Nanobody replacements against a Sphingomonas MPN domain-containing protein

The target is an MPN domain-containing protein from Sphingomonas, possibly a single domain of it: MCHVHGVSSHHLILTGADRKRLQSPEDIRDILDKSFARSAFETIHIFHLDSDRHLLGRSVMGSEHEGEVELPIRRIIGEALELGSSMIVIAHNHPSGDPSPSRADQLATKKLADIARALDIRLLDHMILAGDHSYSFAESGLL

The starting nanobody, numbered sequentially rather than by an antibody scheme: QVQLQESGGGLVQPGGSLRLSCAASGTLVSSTAMGWYRQAPGKERELVASITRLGRTDYAESVEGRFTISRDNVKNTLYLQMNSLKPEDTAMYYCRDFRSGSWGQGTQVTVSS

The two are predicted to dock like this:
Amino acid sequence: MCHVHGVSSHHLILTGADRKRLQSPEDIRDILDKSFARSAFETIHIFHLDSDRHLLGRSVMGSEHEGEVELPIRRIIGEALELGSSMIVIAHNHPSGDPSPSRADQLATKKLADIARALDIRLLDHMILAGDHSYSFAESGLL
Amino acid sequence: QVQLQESGGGLVQPGGSLRLSCAASGTLVSSTAMGWYRQAPGKERELVASITRLGRTDYAESVEGRFTISRDNVKNTLYLQMNSLKPEDTAMYYCRDFRSGSWGQGTQVTVSS
């Protein structure tokens, strides 16, 4: 099996759930499985939204290897262009239990936000879940 | 400018079928992601079916297995085939071009015994 560093599996999932508006972080948490925050491996969820915040689709990416999962910017943008997304939200977990963003998280998030903005796509938030704790880039003023 | 015109709504008995059409101009249905929304009185507009630029489809759980979104590239028209209609499907139905954000004027579907 051919692996890219930090990404060993990837699925674009068109949601079969109710296609509600995602108005708040609580709506994102309601969609995520409780096991997400407890996972021993980093996984990344990308939520694709129309301009009224209706969910168009979701991507899930993870690694079965020890390494951290790198934010796959090209793939996220490609999905957004296919789906016609106006807005995206990212969520990932930290197996360590510490929701603080790493330097790499911060740099990748800014790069994604800048690229998306140039394409008229808004990164609404990047959330990090770790056990019972969470961190939001938007609430912290980093978006 | 993108313009979208829905048609095909009407009054139908429970269990019946309708096919909605959305004629597009100013865009090609083959080159954009599109969706069908509905709005019942007193409720927010909801997305019930979508088709991506590459032709992948998705549906709200409440209509899965009963509704089918499709497009005809020659006629430049988006369709919604609605089968096994229920009173809960009563709503104004709109098509939308996701890239431009443009809406049609809507077509009324009423499912009533």

All structures and binding changes here are computed predictions, and none is measured.

The binder replacement p.Tyr59Met in CDR2 is predicted to be harmless. Tyrosine only skims the target loop at Thr15, Gly16, Ala17 and Arg19, and methionine stays just as peripheral, so there seems little to gain or lose. The starting design remains the parent sequence.

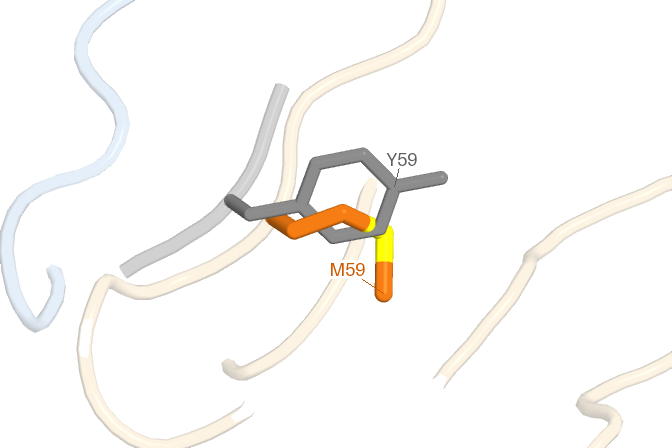
Close-up of p.Tyr59Met, old side chain gray and new orange, with no target residue (blue in the close-ups) near enough to draw. Throughout, dashed lines are the polar contacts of just the one model drawn; some don't hold up in repeat predictions, and the text doesn't count them.

The variant p.Arg56Ile/p.Tyr59Trp ranks far worse and is dropped. In the parent sequence, CDR2 Arg56 lies against target Leu12 and Leu14 and forms a salt bridge with Glu82. The variant cannot be placed reliably on the target. Losing the charge is a plausible cause, but the bulky tryptophan could also contribute.

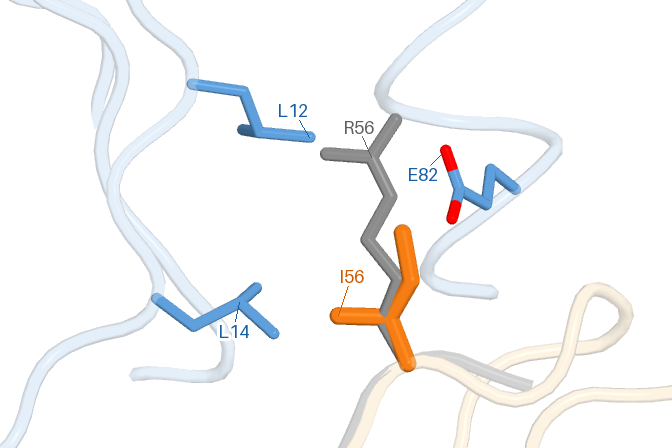
The p.Arg56Ile replacement, laid onto the parent pose, with target Leu12, Leu14 and Glu82.

With p.Arg53Ile, the prediction comes out level. This CDR2 residue hydrogen bonds to target Glu82 backbone to backbone, which isoleucine does equally well. Arginine's packing against Glu82 disappears, as does the salt bridge from binder Glu44 to target Arg21, at no apparent cost. The parent sequence stays.

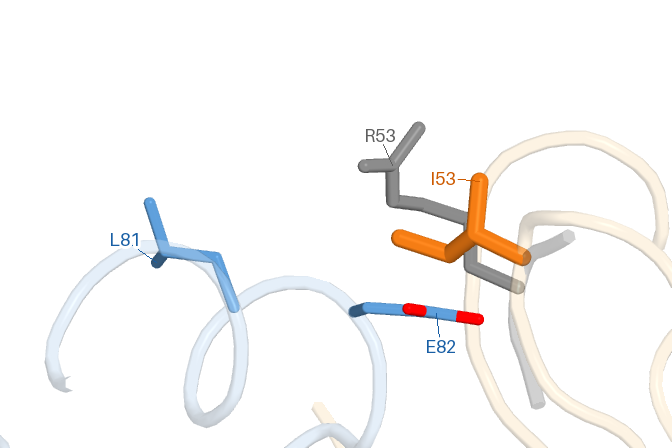
The p.Arg53Ile replacement beside target Leu81 and Glu82.

The pair p.Arg53Ser/p.Phe98Trp ranks about the same and is not kept. Serine preserves the backbone bond to target Glu82 and adds a hydrogen bond to that residue's main chain. In CDR3, tryptophan still covers target Leu56 but trades Gly84 for Leu83. Binder Thr52 gains packing with target Leu14, while framework Tyr37, Glu44 and Arg45 lose polar contacts, so gains and losses may cancel.

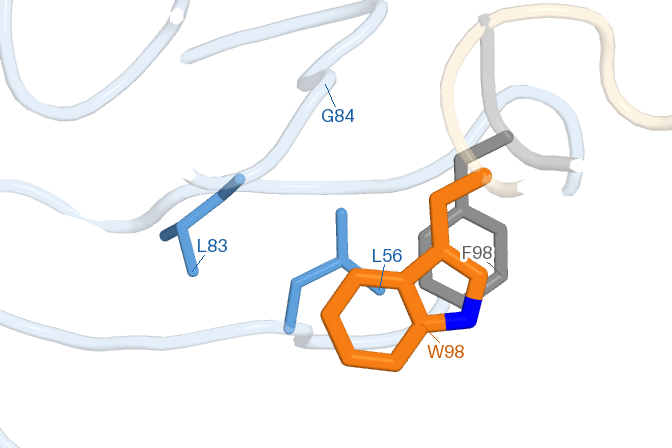
The p.Phe98Trp replacement with target Leu56, Leu83 and Gly84.

The variant p.Ser50Thr/p.Arg53Ile comes out ahead in the prediction and becomes the parent sequence. Since isoleucine alone makes no difference, the gain points to CDR2 Thr50, at least in this pairing. The contacts do not explain it: serine hydrogen bonds to target Arg19, whereas threonine only grazes Arg19 and Leu56. Binder Ile53 keeps its backbone bond to target Glu82.

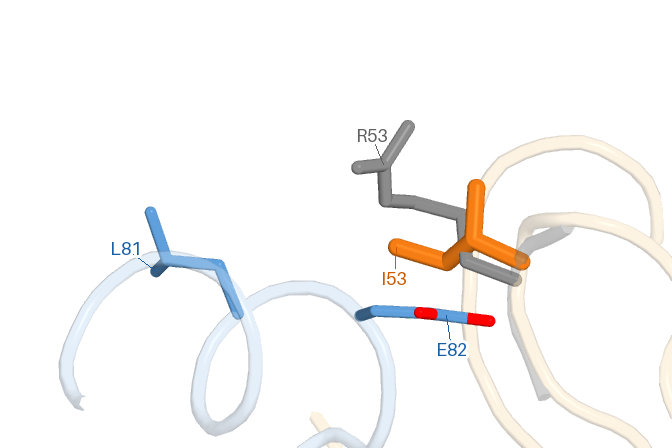
The p.Arg53Ile part of the pair, with target Leu81 and Glu82.

Making p.Leu54Gly is predicted to be very harmful, so leucine stays. This CDR2 side chain rests against target Glu82, and without it no dependable binding arrangement emerges. Glycine removes that packing and probably also loosens the loop.

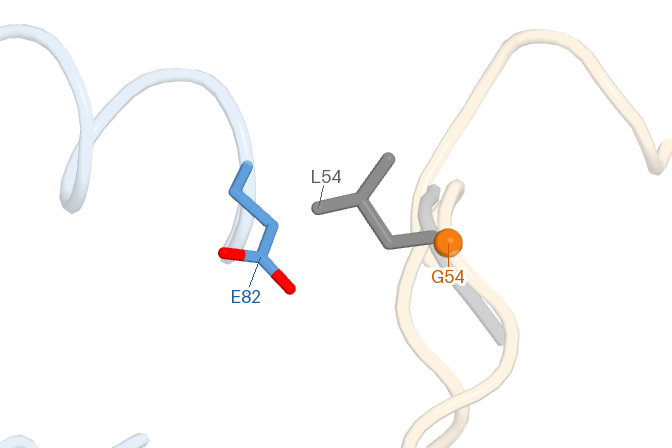
The p.Leu54Gly replacement, overlaid on the parent pose near target Glu82.

The combination p.Thr50Ser/p.Arg56Ser falls far behind in the prediction and is discarded. It undoes the threonine and removes the arginine that contacts target Leu14 and pairs with Glu82, leaving the docking uncertain. Because the starting design docks with serine at binder position 50, the missing arginine is the likelier cause.

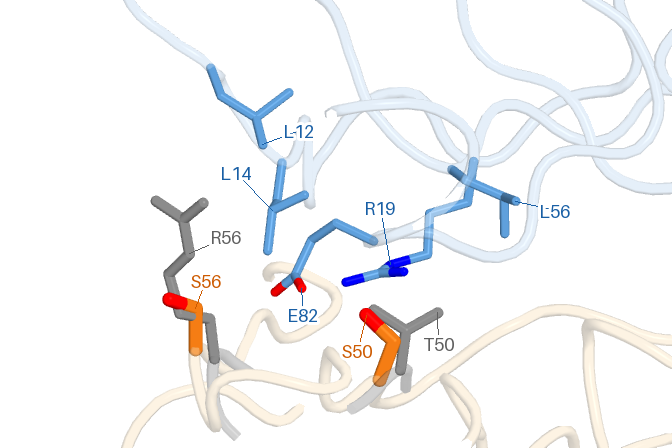
The p.Thr50Ser/p.Arg56Ser replacements with target Leu12, Leu14, Arg19, Leu56 and Glu82.

For p.Thr52His/p.Asp58Leu, predicted binding is much weaker, and the parent sequence stands. In CDR2, Thr52 hydrogen bonds to target Glu82, while binder Asp58 bonds to the target's Thr15 backbone and pairs with its Arg19. Histidine may be too large, and leucine cannot make those polar contacts, but the variant has no trustworthy pose and the two effects cannot be separated.

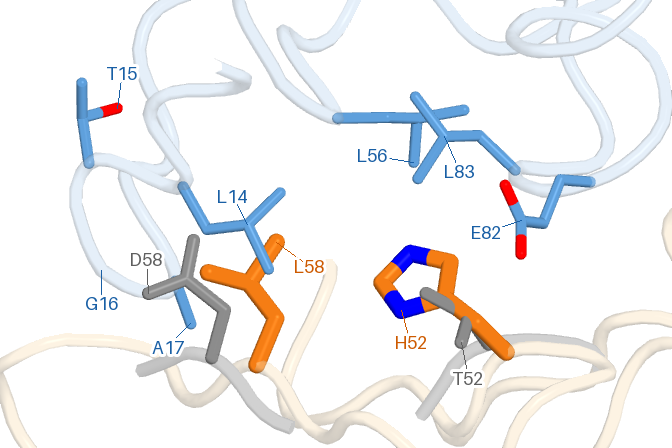
The p.Thr52His/p.Asp58Leu replacements among target residues including Leu14, Thr15, Glu82 and Leu83.

The variant p.Thr50Asp/p.Arg96Val ranks far worse and is set aside. CDR3 Arg96 normally forms salt bridges with target Asp50 and Asp52 and a hydrogen bond with Ser51. Valine offers this acidic loop nothing comparable, and the binder's new aspartate may be unwelcome near target Leu56. Either could explain why no convincing complex forms in the model.

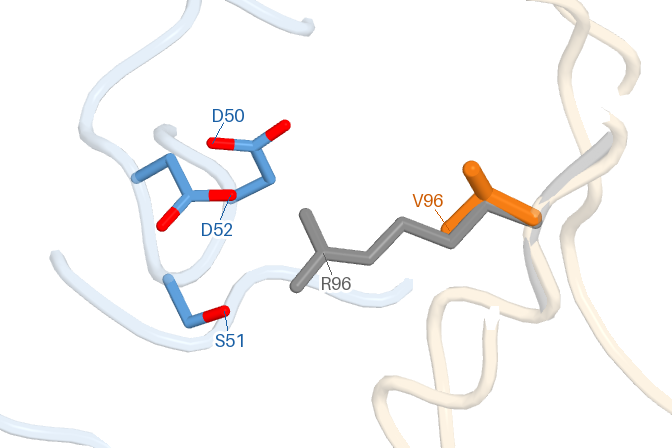
The p.Arg96Val replacement, laid onto the parent pose, with target Asp50, Ser51 and Asp52.

Together, p.Tyr59Met/p.Phe98Ile are predicted to be helpful, and both enter the parent sequence. Isoleucine sits against target Leu56 and Gly84 just as phenylalanine does, while methionine lightly brushes target Gly16 and Ala17 instead of Thr15 and Arg19. Methionine's earlier neutrality hints that isoleucine fits better, but that comparison uses a different parent, so the credit remains uncertain.

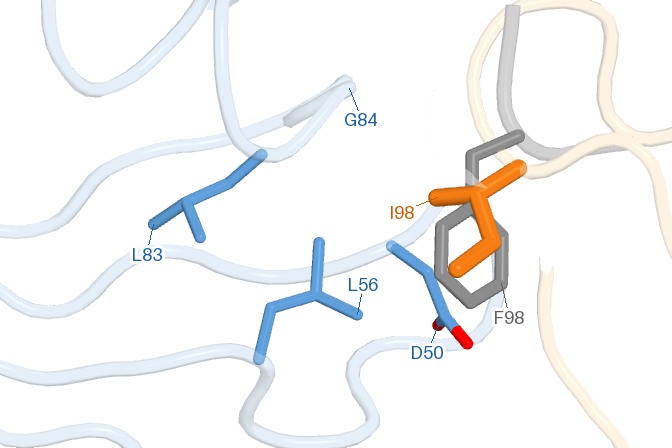
The p.Phe98Ile replacement with target Asp50, Leu56, Leu83 and Gly84.

In CDR1, p.Ala33Lys comes out far behind in the prediction and is rejected. Alanine's methyl group nestles against target Leu83. A long, charged lysine probably finds neither room nor a partner at this nonpolar spot, although the variant's placement is too uncertain to confirm that.

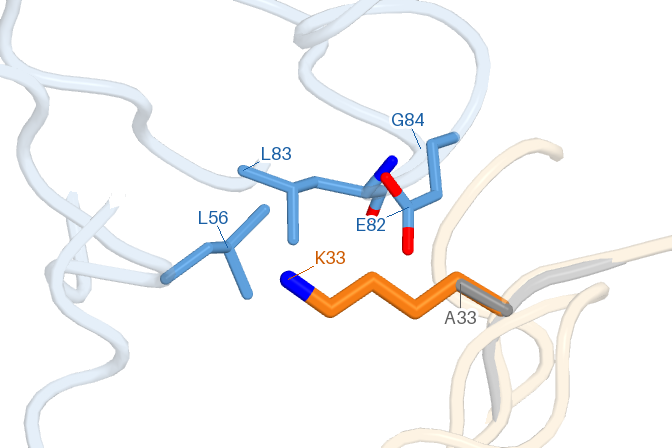
The p.Ala33Lys replacement, overlaid on the parent pose with target Leu56, Glu82, Leu83 and Gly84.

The pair p.Leu54Ile/p.Arg96Met is predicted to bind far more weakly and is not carried forward. Methionine keeps much of arginine's length but lacks the charge that suits target Asp50 and Asp52. Isoleucine also alters the shape presented to target Glu82, and with no reliable pose, neither replacement can be blamed alone.

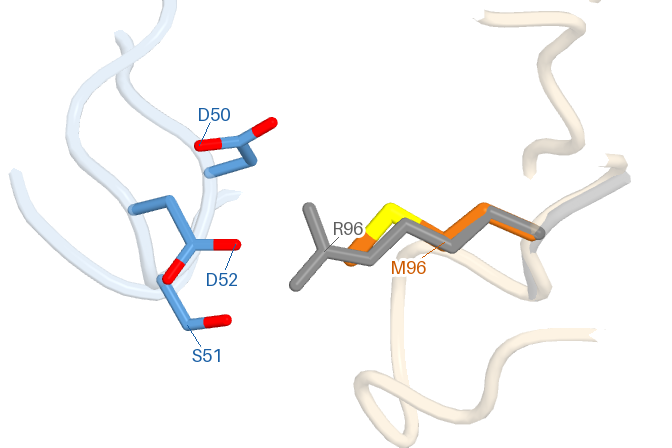
The p.Arg96Met replacement, laid onto the parent pose, with target Asp50, Ser51 and Asp52.

With p.Leu54Arg/p.Asp58Asn, the ranking hardly moves, and the parent sequence is retained. Binder Arg54 keeps the packing against target Glu82 and forms a salt bridge with it, while binder Arg56 loses its own bridge and leans on target Leu12. Glu82 appears simply to swap partners. Asparagine preserves aspartate's hydrogen bonds to the target backbone at Thr15 and Gly16, suggesting that the negative charge is dispensable.

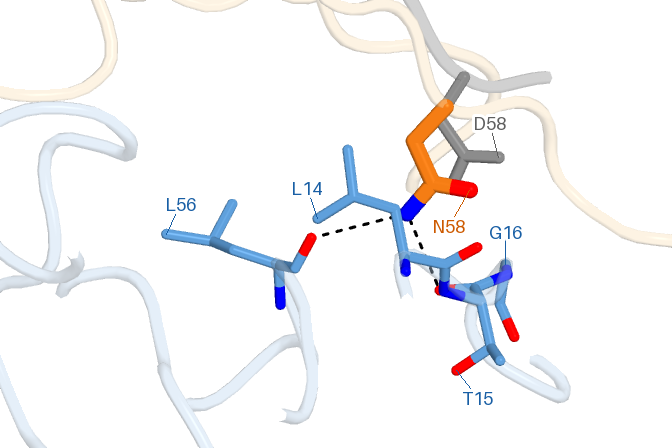
The p.Asp58Asn replacement with target Leu14, Thr15, Gly16 and Leu56.

The replacement p.Asp58Gly is predicted to bind much more tightly and joins the parent sequence. Glycine gives up aspartate's packing against target Leu14 and its bonds to Thr15 and Gly16, and makes little contact itself. The gains appear nearby: the backbone of binder Met59 now hydrogen bonds to target Thr15, binder Glu64 meets the same threonine, and binder Thr52 reaches target Leu83. Removing the side chain probably lets the two chains settle closer together.

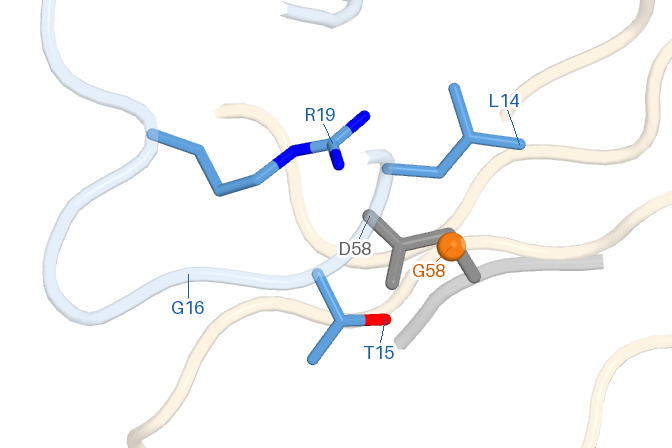
The p.Asp58Gly replacement with target Leu14, Thr15, Gly16 and Arg19.

The charge reversal p.Arg56Glu ranks worse and is dropped. Glutamate cannot replace arginine's salt bridge to target Glu82 and only skims target Leu12 and Leu14. Binder Ile53 and Leu54 gain backbone hydrogen bonds to Glu82, but binder Met59 loses its bond to target Thr15.

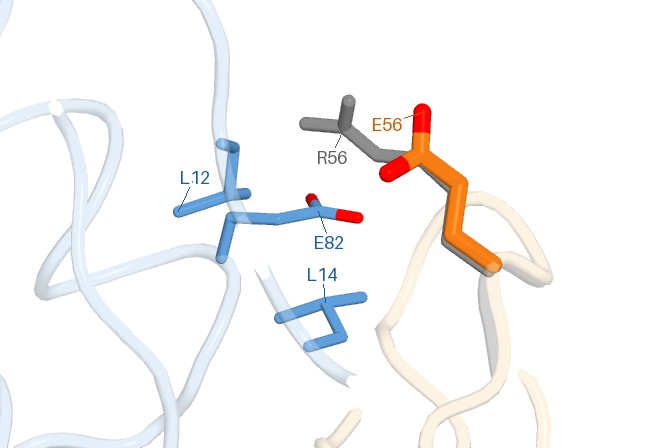
The p.Arg56Glu replacement with target Leu12, Leu14 and Glu82.

At the same position, p.Arg56Gln comes out behind in the prediction, so arginine stays. Glutamine makes only glancing contact with target Leu12, Leu14 and Glu82, and the backbone bonds shift as they do with glutamate. Since an uncharged residue also loses, the cost seems to come from the missing positive partner rather than from repulsion alone.

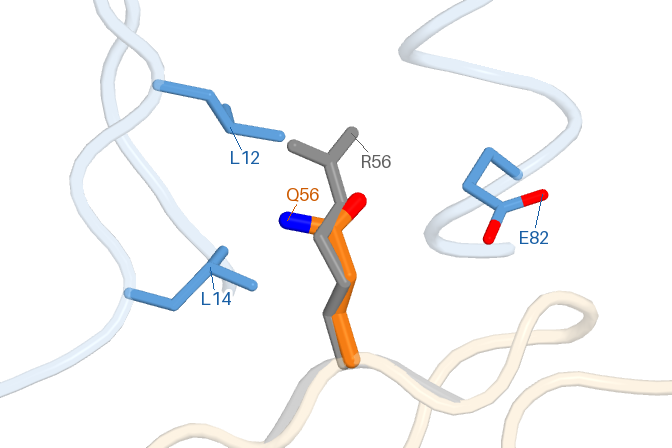
The p.Arg56Gln replacement with target Leu12, Leu14 and Glu82.

In CDR3, p.Arg99Leu is predicted to be harmful and is not adopted. Both side chains merely brush target Gly84, so the contacts leave this result unexplained.

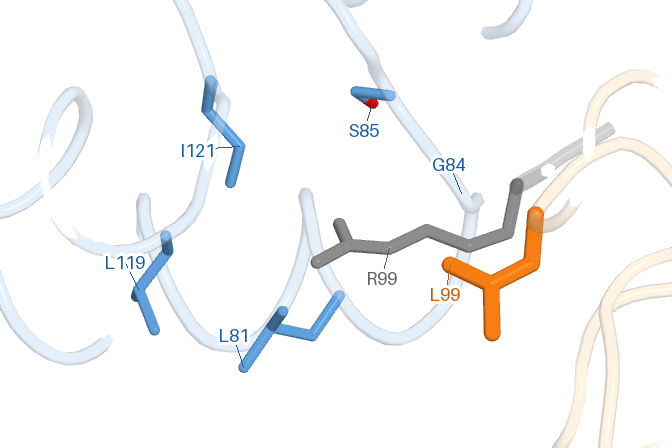
The p.Arg99Leu replacement with target Leu81, Gly84, Ser85, Leu119 and Ile121.

The best design carries p.Ser50Thr/p.Arg53Ile/p.Asp58Gly/p.Tyr59Met/p.Phe98Ile, ranks far better than the start, and has a confidently predicted interface: QVQLQESGGGLVQPGGSLRLSCAASGTLVSSTAMGWYRQAPGKERELVATITILGRTGMAESVEGRFTISRDNVKNTLYLQMNSLKPEDTAMYYCRDIRSGSWGQGTQVTVSS

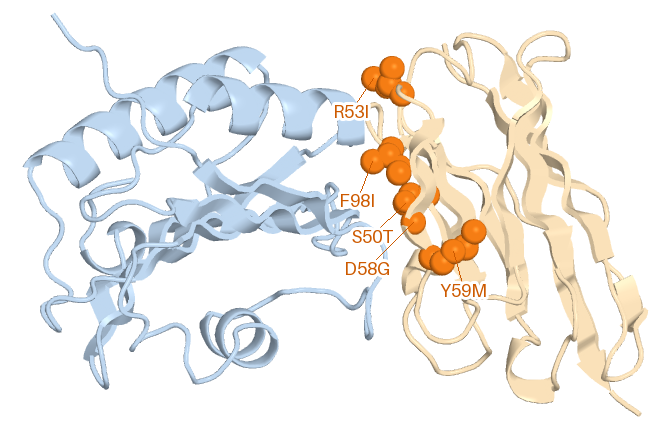
The whole final complex, target pale blue and binder pale orange, with side chains that differ from the start as orange spheres.

The predictions favor a binder that meets this target's acidic residues with positive charge: Arg56 for target Glu82, and Arg96 for target Asp50 and Asp52, although Arg96 is only ever replaced alongside another residue. Around target Glu82 and Leu83, they favor a small binder Ala33, a hydrogen-bonding Thr52 and a side chain at position 54 large enough to pack. Binder position 53 works mainly through its backbone and tolerates varied chemistry.

They also favor threonine at binder position 50, which hydrogen bonds to target Arg19 in the final model, a hydrophobic residue such as Ile98 against target Leu56, and especially glycine at binder position 58, which appears to free the neighboring backbone to reach target Thr15. Framework Tyr37, Glu44, Arg45 and Leu47 complete the modelled interface. The changes to avoid are a long charged residue at binder position 33, glycine at 54, leucine at 99, and loss of the positive charge at 56 or, probably, 96.